Minibinder design against the Legionella pneumophila outer-membrane lipoprotein carrier protein

The target is the outer-membrane lipoprotein carrier protein of Legionella pneumophila, which ferries lipoproteins across the periplasm. Its binding site consists mostly of strands, with some loop and helix residues, and mixes hydrophobic, polar and charged side chains.

Target sequence: QTSAEVLQSKLNAIQTMTANFSQIVKAKNREVSRSSGSMALQRPGRFRWQTKDPLEQLIVADGQKMWIYDVDLEQVTVKNQEKGLGGTAALFLSGYDETLTHDFDVSEKQKGKLTVFDLKSKSAKENFQRIKLIFSQSTLIGLELYDQLGQITDVKLVQIKSNPKLPAKLFQFKPPKGVDVVKQ

Starting minibinder, 65 residues: MRTHRDIIRAPDGRLYVLELDFDERKLRIYDAKDLDKPVAEYSDDEIKEVLKELKREGEYIPVVI

Folding the sequences together gives this model.
């Protein structure tokens, strides 16, 4: 069983998930951004990523479209959901594409009781060139995202609930009245 | 240090980092080829409209997951 197959099996076992997140972006070994909020996902292809600090932003993937609501700007950006990491890492996590080995070289390493999957993109056109997924047994507890600009985003997940029942409306979004909607 | 970064791809394909600094109340724009020197800087009262226009004109790539 390949590392990609092992990873896919672990991701398939996550039908729904909720957590609180904290996130640090580093460039040239220096912290350049820090944020926190909450997240939820539901296979296939649905997620909600709500940043509360330092700014309010809501990202919702409803299975067809990805909505990015920049609250203080009163602006919504809407995109079609893209397969692979041409979209977001959260779409990847929510089971949008089952063929990890097509897009990534996957390896794994044990670090104490943690399993770290290292995904290196085969394509220069992905938003992220490399992703690490950190599991404690069957639970995803963190991510490291390596973007094409050399920035590294560390995401830690806490208060994790595995496979809770979630209402469908959690993954639905309608732009508020009066906001600027930009299609991309 | 309270900053937030996003990435915009311009129509010509060039990448820019948009950096909001909540302590200095500034928006700095960096060419992705030189993250040490901003190519533009905007103050508090300009920031909202500049961000909206940049996200309208370019492809918005949020840094968050």
């Amino acid at each position: 069983q390949t590392s990609a197959e092992v990873l896919q099996s672990k991701l398939n076992a996550i039908q729904t998930m909720t957590a609180n997140f904290s996130q640090i972006v580093k460039a040239k070994n220096r912290e350049v951004s820090r944020s926190s909020g909450s997240m939820a996902l539901q296979r296939p292809g649905r997620f909600r990523w709500q940043t509360k600090d330092p700014l309010e932003q809501l990202i919702v993937a409803d299975g067809q479209k990805m909505w990015i609501y920049d609250v203080d700007l009163e602006q919504v950006t809407v995109k079609n959901q893209e397969k692979g990491l041409g979209g977001t890492a959260a779409l990847f996590l929510s089971g949008y594409d089952e063929t990890l080995t097509h897009d990534f070289d996957v390896s794994e390493k044990q670090k104490g009781k943690l399993t770290v999957f290292d995904l290196k993109s085969k394509s220069a056109k992905e938003n992220f060139q490399r992703i690490k997924l950190i599991f404690s047994q069957s639970t995803l507890i963190g991510l490291e995202l390596y973007d094409q600009l050399g920035q590294i985003t560390d995401v830690k997940l806490v208060q994790i609930k595995s496979n809770p029942k979630l209402p469908a409306k959690l993954f639905q979004f309608k732009p508020p009245k009066g906001v600027d909607v930009v299609k991309q | 240090m309270r900053t937030h970064r996003d990435i915009i791809r311009a129509p010509d394909g060039r990448l820019y980092v948009l950096e909001l600094d909540f302590d200095e109340r500034k928006l700095r724009i960096y060419d992705a080829k030189d993250l040490d020197k901003p190519v533009a800087e905007y103050s508090d009262d300009e920031i909202k409209e500049v961000l909206k226009e940049l996200k309208r004109e370019g492809e918005y790539i949020p840094v968050v997951i």

All structures and changes in binding described here come from computation, not experiment. Each variant is built from and compared with the incumbent, the best design up to that point. Residues belong to the binder unless labelled as the target's.

The first variant combines I7->T and I65->A. I7, in the first strand, rests on target L149, and the terminal I65 lies against target W49, A89, A90, L143 and L145. Owing to this pair, the modelled complex strengthens, and the variant becomes the incumbent. T7 only grazes target L149, A65 sits against target F47, W49 and I59, and V64 picks up target L145. A smaller terminal residue may let the tail seat better, but neither substitution is tested alone.

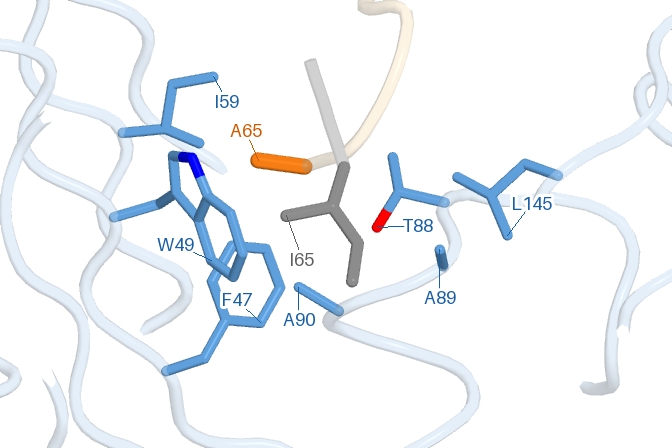
I65->A beside target F47, W49 and I59, with the old side chain gray, the new one orange and target residues blue. In every panel, a dashed line is a polar contact in that particular model; the text counts only contacts that most of the models share.

T7->F comes with R56->Y. T7 hardly reaches the target, while R56, in the helix, forms a salt bridge with target D180 and leans on target V182. This variant is predicted to bind far more weakly than the incumbent, and it is dropped. No reliable bound arrangement emerges, so the new contacts are unknown. Either the lost charge or the added bulk could be responsible.

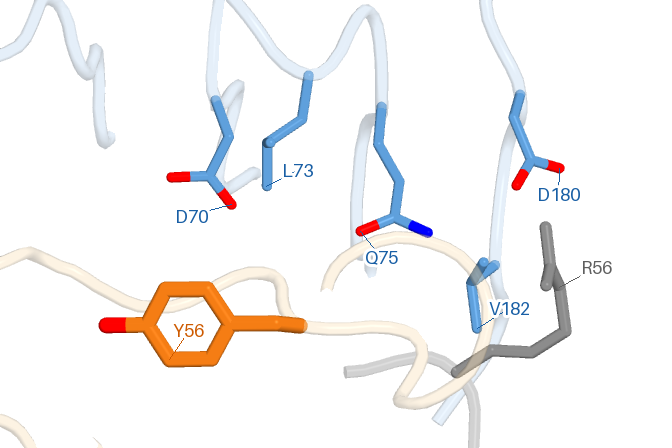
R56->Y, laid onto the earlier design's pose, near target D180 and V182.

R9->D changes a first-strand residue that just brushes target N127 and Q148. It is worth a look because it is predicted to impair binding greatly, so R9 stays. D9 makes no lasting target contact, and farther off K48 loses its salt bridge to target E74. The local contacts do not explain so large a loss, though the charge reversal may act at a distance.

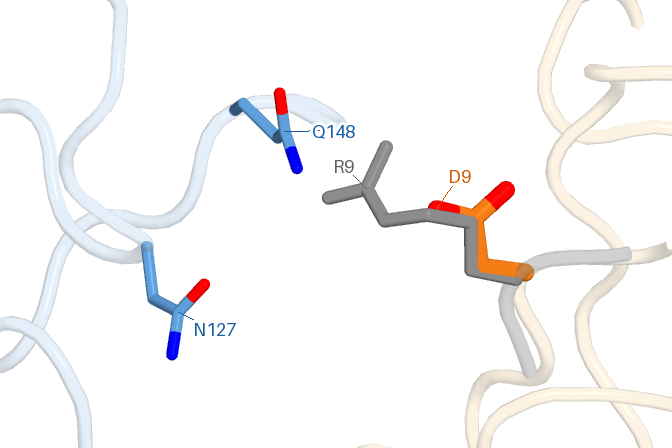
R9->D near target N127 and Q148.

Y60->R lies in the loop after the helix. Y60 hydrogen-bonds to target Q57, rests on target I68 and makes backbone hydrogen bonds to target K79 and Q184. Predicted binding goes up sharply, and this variant becomes the incumbent. R60 keeps the backbone bonds and the contact with target I68, packs against and hydrogen-bonds to target T77, and forms a salt bridge with target D70. Arginine probably suits this spot because its long stem packs while its charged tip pairs with the acid.

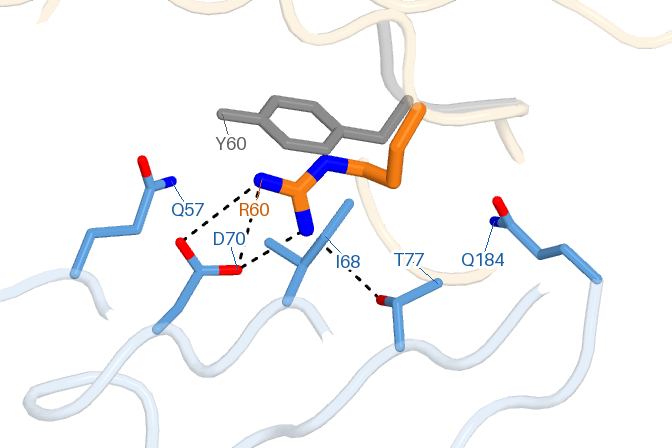
Y60->R among target I68, D70 and T77.

R5->A shortens a first-strand side chain that lies on target V32 and hydrogen-bonds to target Q151. Once it is introduced, the binder is expected to be neither tighter nor weaker, and R5 is kept. A5 makes a backbone hydrogen bond to target S33 as T3 loses one, and E19 gains a salt bridge to target R30. Such trades may offset the missing arginine.

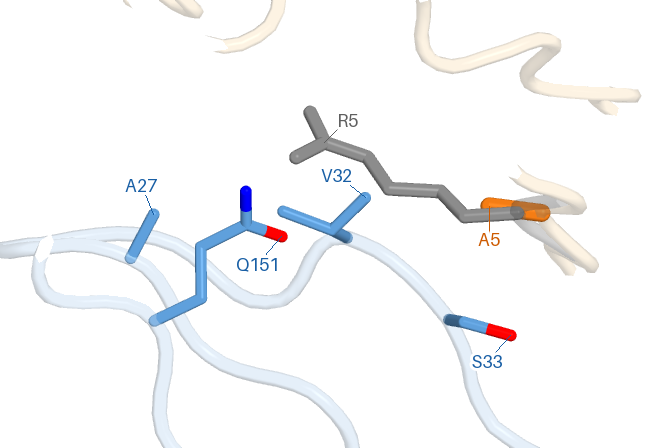
R5->A near target V32, S33 and Q151.

R5->M replaces the same arginine, with its contacts to target V32 and Q151. Owing to this substitution, the computed complex weakens greatly, and the incumbent stands. M5 still touches target V32 but lacks the bond to target Q151, and T3 loses its backbone pairing with target R34. Alanine also gives up the side-chain bond, so disturbed strand pairing is the likelier cause.

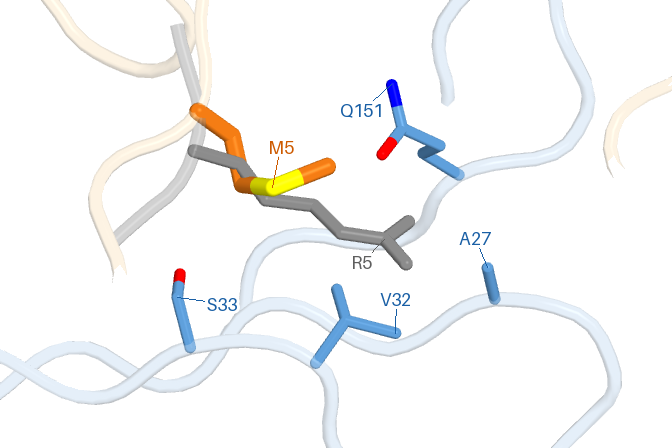
R5->M near target V32, S33 and Q151.

R2->L is paired with L15->V. R2, in the opening loop, skims target P54, and L15, in the second strand, rests on target Q148 and L149. The variant is expected to show weaker binding than the incumbent and is set aside. L2 now settles on target P54, but V15 scarcely reaches target L149, and T3 loses its pairing with target R34. The shorter valine may cost packing, although the two effects cannot be separated.

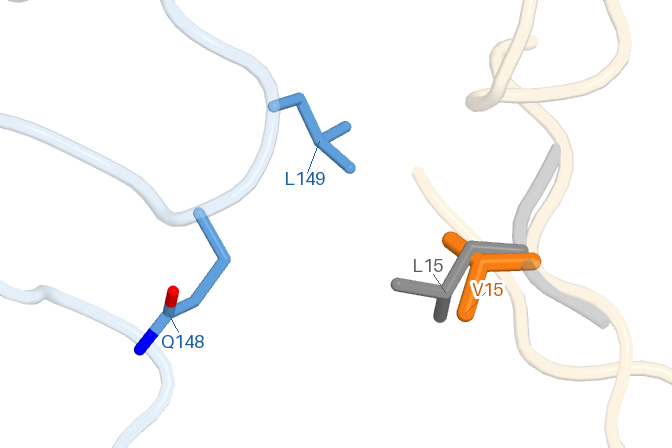
L15->V beside target Q148 and L149.

F22->M alters a loop residue that covers target P54 and L55. The notable point is that predicted binding hardly moves, and F22 stays. M22 keeps only a glancing contact with target P54, which suggests that the ring contributes little. T3 loses its pairing with target R34 here too, so that loss is not always costly.

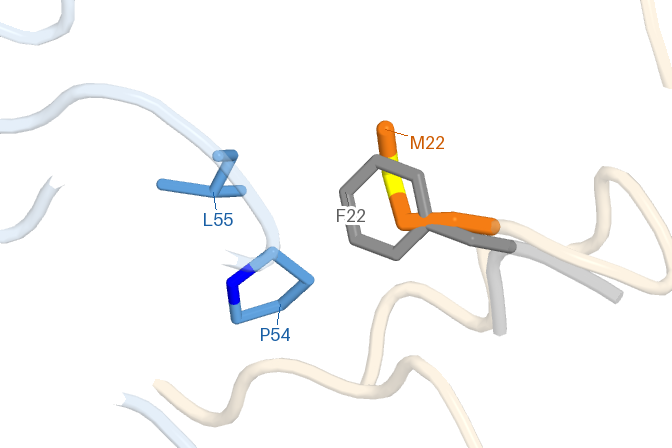
F22->M beside target P54 and L55.

M1->Q changes the first residue, which lies against target V32. Computed binding stays put, and the incumbent is retained. Q1 finds no stable partner, so the methionine's contact is probably dispensable, as is common at a flexible chain end.

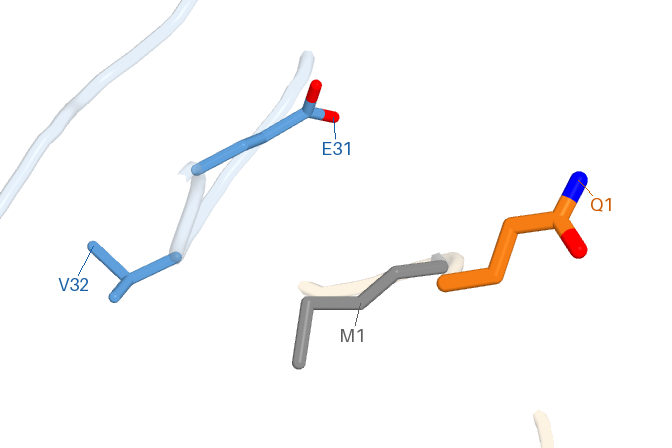
M1->Q near target E31 and V32.

K55->T accompanies the reversion R60->Y. K55, in the helix, and R60 both form salt bridges with target D70. Once the pair is introduced, the binder is predicted to bind far more weakly, and neither substitution is kept. T55 hydrogen-bonds to target Q75 and Y60 to target Q57 and D70, but both salt bridges vanish, as does the one from R56 to target D180. Given the earlier gain from arginine, the reversion alone could account for much of this.

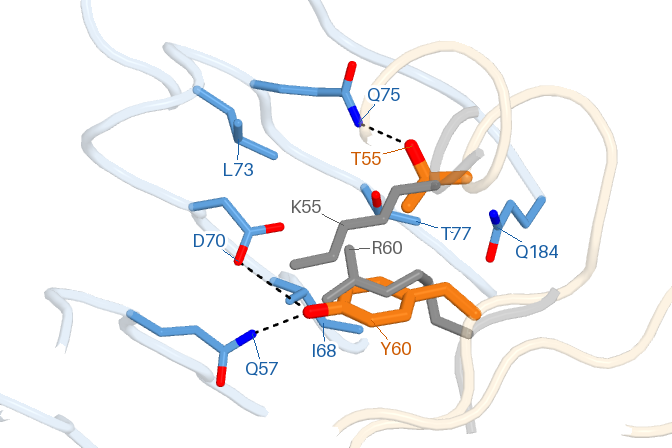
R60->Y and K55->T around target Q57, D70 and Q75.

R5->A returns alongside K52->R. R5 contacts target V32 and Q151, while K52, in the helix, leans on target L73, bonds through its backbone to target Q75 and pairs with target D180. With both substitutions, the modelled complex holds about as well as before, and the incumbent remains. A5 touches target V32 and S33, and R52 keeps the lysine's contacts while adding hydrogen bonds to the backbone of target L73 and E74. D36 loses its salt bridge to target K28, so gains and losses may cancel.

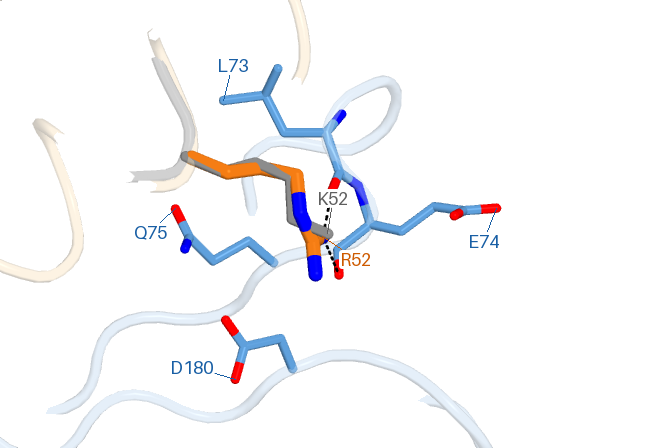
K52->R near target L73, E74, Q75 and D180.

R5->F puts a ring where arginine meets target V32 and Q151. This variant is predicted to bind more weakly than the incumbent and is discarded. F5 retains only target V32, T3 loses its pairing with target R34, and L35 leaves target Q151. As with methionine, a large nonpolar group seems to fit worse here than a small one.

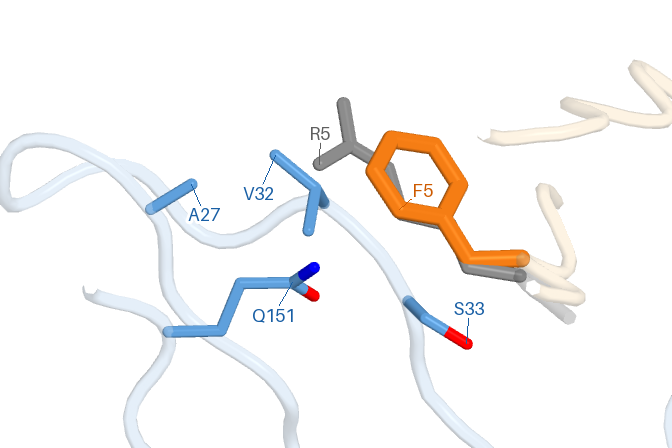
R5->F near target V32, S33 and Q151.

R60->M replaces the arginine that pairs with target D70 and lies along target I68 and T77. It merits attention because it impairs predicted binding, and R60 stays. M60 preserves the packing and the backbone bonds but lacks the salt bridge and the hydrogen bond to target T77. This suggests that arginine's tip matters beyond the space its stem fills.

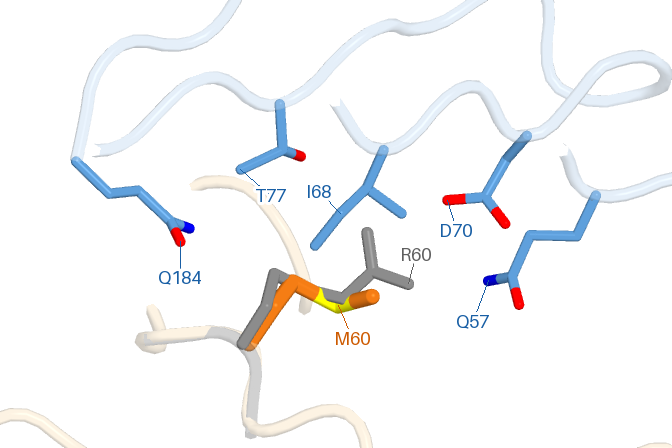
R60->M among target I68, D70 and T77.

R60->Q swaps the same arginine, with its contacts to target I68, D70 and T77, for a neutral amide. Computed binding goes down, and the incumbent holds. Q60 hydrogen-bonds to target Q57 and D70 and touches target I68, but loses target T77 and the backbone bonds to target K79 and Q184. A neutral hydrogen bond is apparently a poor substitute for the charge pair.

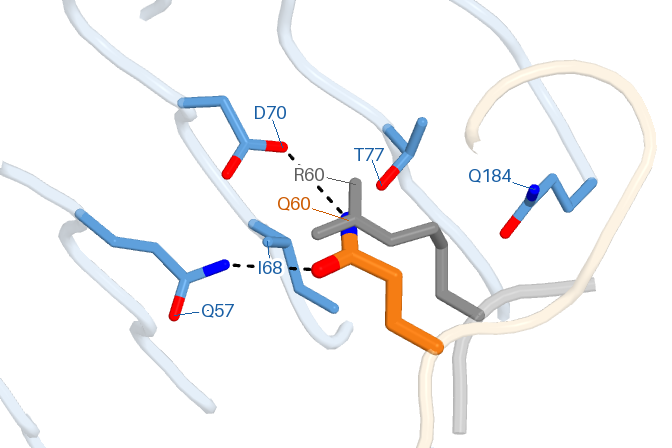
R60->Q among target Q57, I68 and D70.

E59->A trims a loop residue that forms a salt bridge with target K79 while sitting close to the like-charged target E82. Once it is introduced, the binder is expected to bind far more weakly, so E59 is kept. A59 has no persistent target contact, and T3 loses backbone bonds to target S33 and R34. The salt bridge probably outweighs the nearby repulsion.

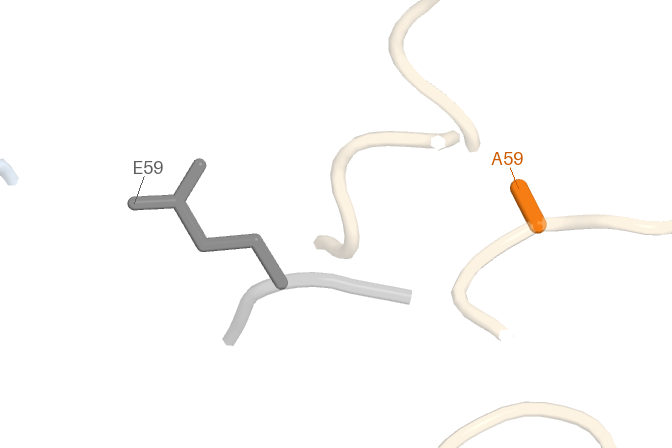
E59->A, with the old binder laid onto the new pose and no target residue close enough to draw.

K52->R now appears alone, at the lysine that contacts target L73, Q75 and D180. With this substitution, the modelled complex stays about as stable as before, and K52 remains. R52 again keeps the salt bridge and adds bonds to the backbone of target L73 and E74. Either positive side chain seems adequate.

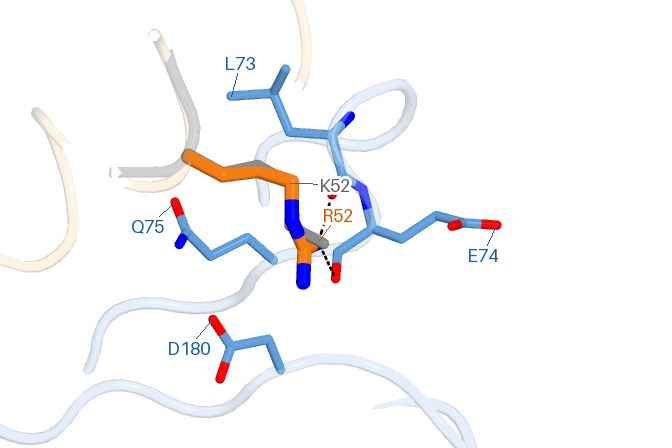
K52->R beside target L73, E74, Q75 and D180.

T7->W is combined with E59->L. T7 is at the edge of contact with target L149, and E59 pairs with target K79. The variant is expected to show far weaker binding than the incumbent and is not carried forward. W7 spreads over target N127, D147 and L149, and L59 touches target Q184, to which K55 loses its backbone bond. Losing the glutamate's salt bridge could be enough, as the alanine variant suggests, so tryptophan's own effect is unknown.

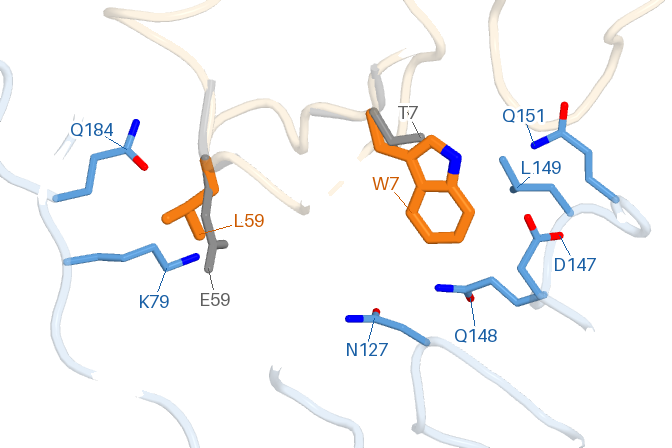
T7->W and E59->L with target K79, N127, D147, L149 and Q184.

K55->H changes the lysine that pairs with target D70 and bonds through its backbone to target Q184. It is worth a look because it leaves predicted binding about unchanged, and the incumbent stands. H55 keeps the backbone bond and trades the salt bridge for a hydrogen bond to target Q75. R60 may be partner enough for target D70.

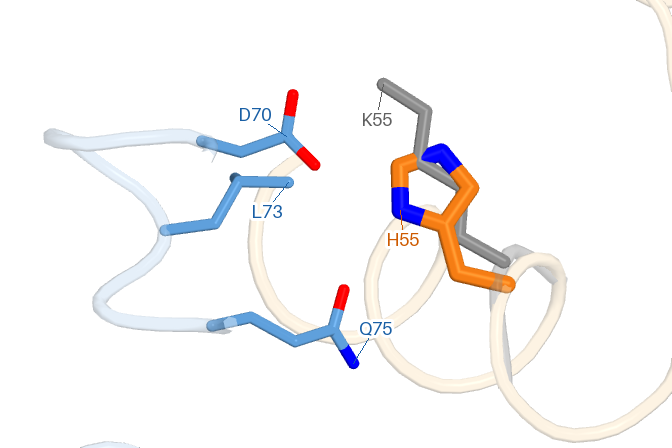
K55->H near target D70, L73 and Q75.

The best design overall carries I7->T, Y60->R and I65->A. It is predicted to bind far better than the starting design, and its interface is modelled with confidence.

Final sequence: MRTHRDTIRAPDGRLYVLELDFDERKLRIYDAKDLDKPVAEYSDDEIKEVLKELKREGERIPVVA

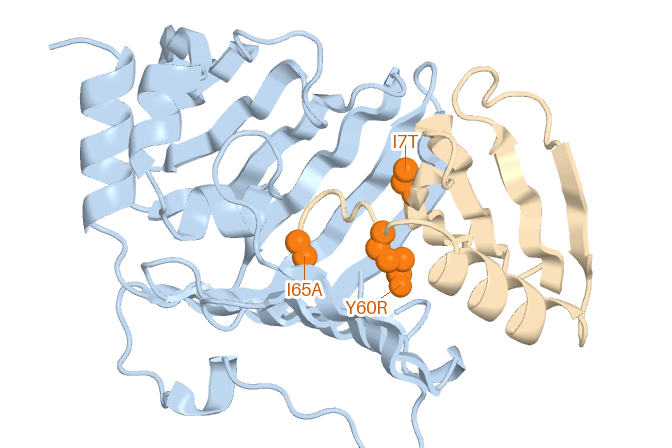
The whole final complex, with the target pale blue, the binder pale orange and the side chains changed by I7->T, Y60->R and I65->A as orange spheres.

The predictions favor a binder anchored by the loop after its helix. Position 60 does best with arginine, which pairs with target D70 while lying on target I68 and T77; tyrosine, methionine and glutamine all fall short. Position 59 favors glutamate facing target K79. The nonpolar tail of P62, V64 and A65 covers target residues including F47, W49 and M66, and A65 and T7 are favored as a pair. Positive helix residues face target E74 and D180, with arginine tolerated at 52 and histidine at 55. Positions 1 and 22 also have some latitude.

The predictions argue against aspartate at 9, large nonpolar residues at 5, and removing the charge at 59 or 60. Aromatic residues at 7, tyrosine at 56, leucine at 2 and valine at 15 call for caution, though each fares poorly only in combination and is never tried alone.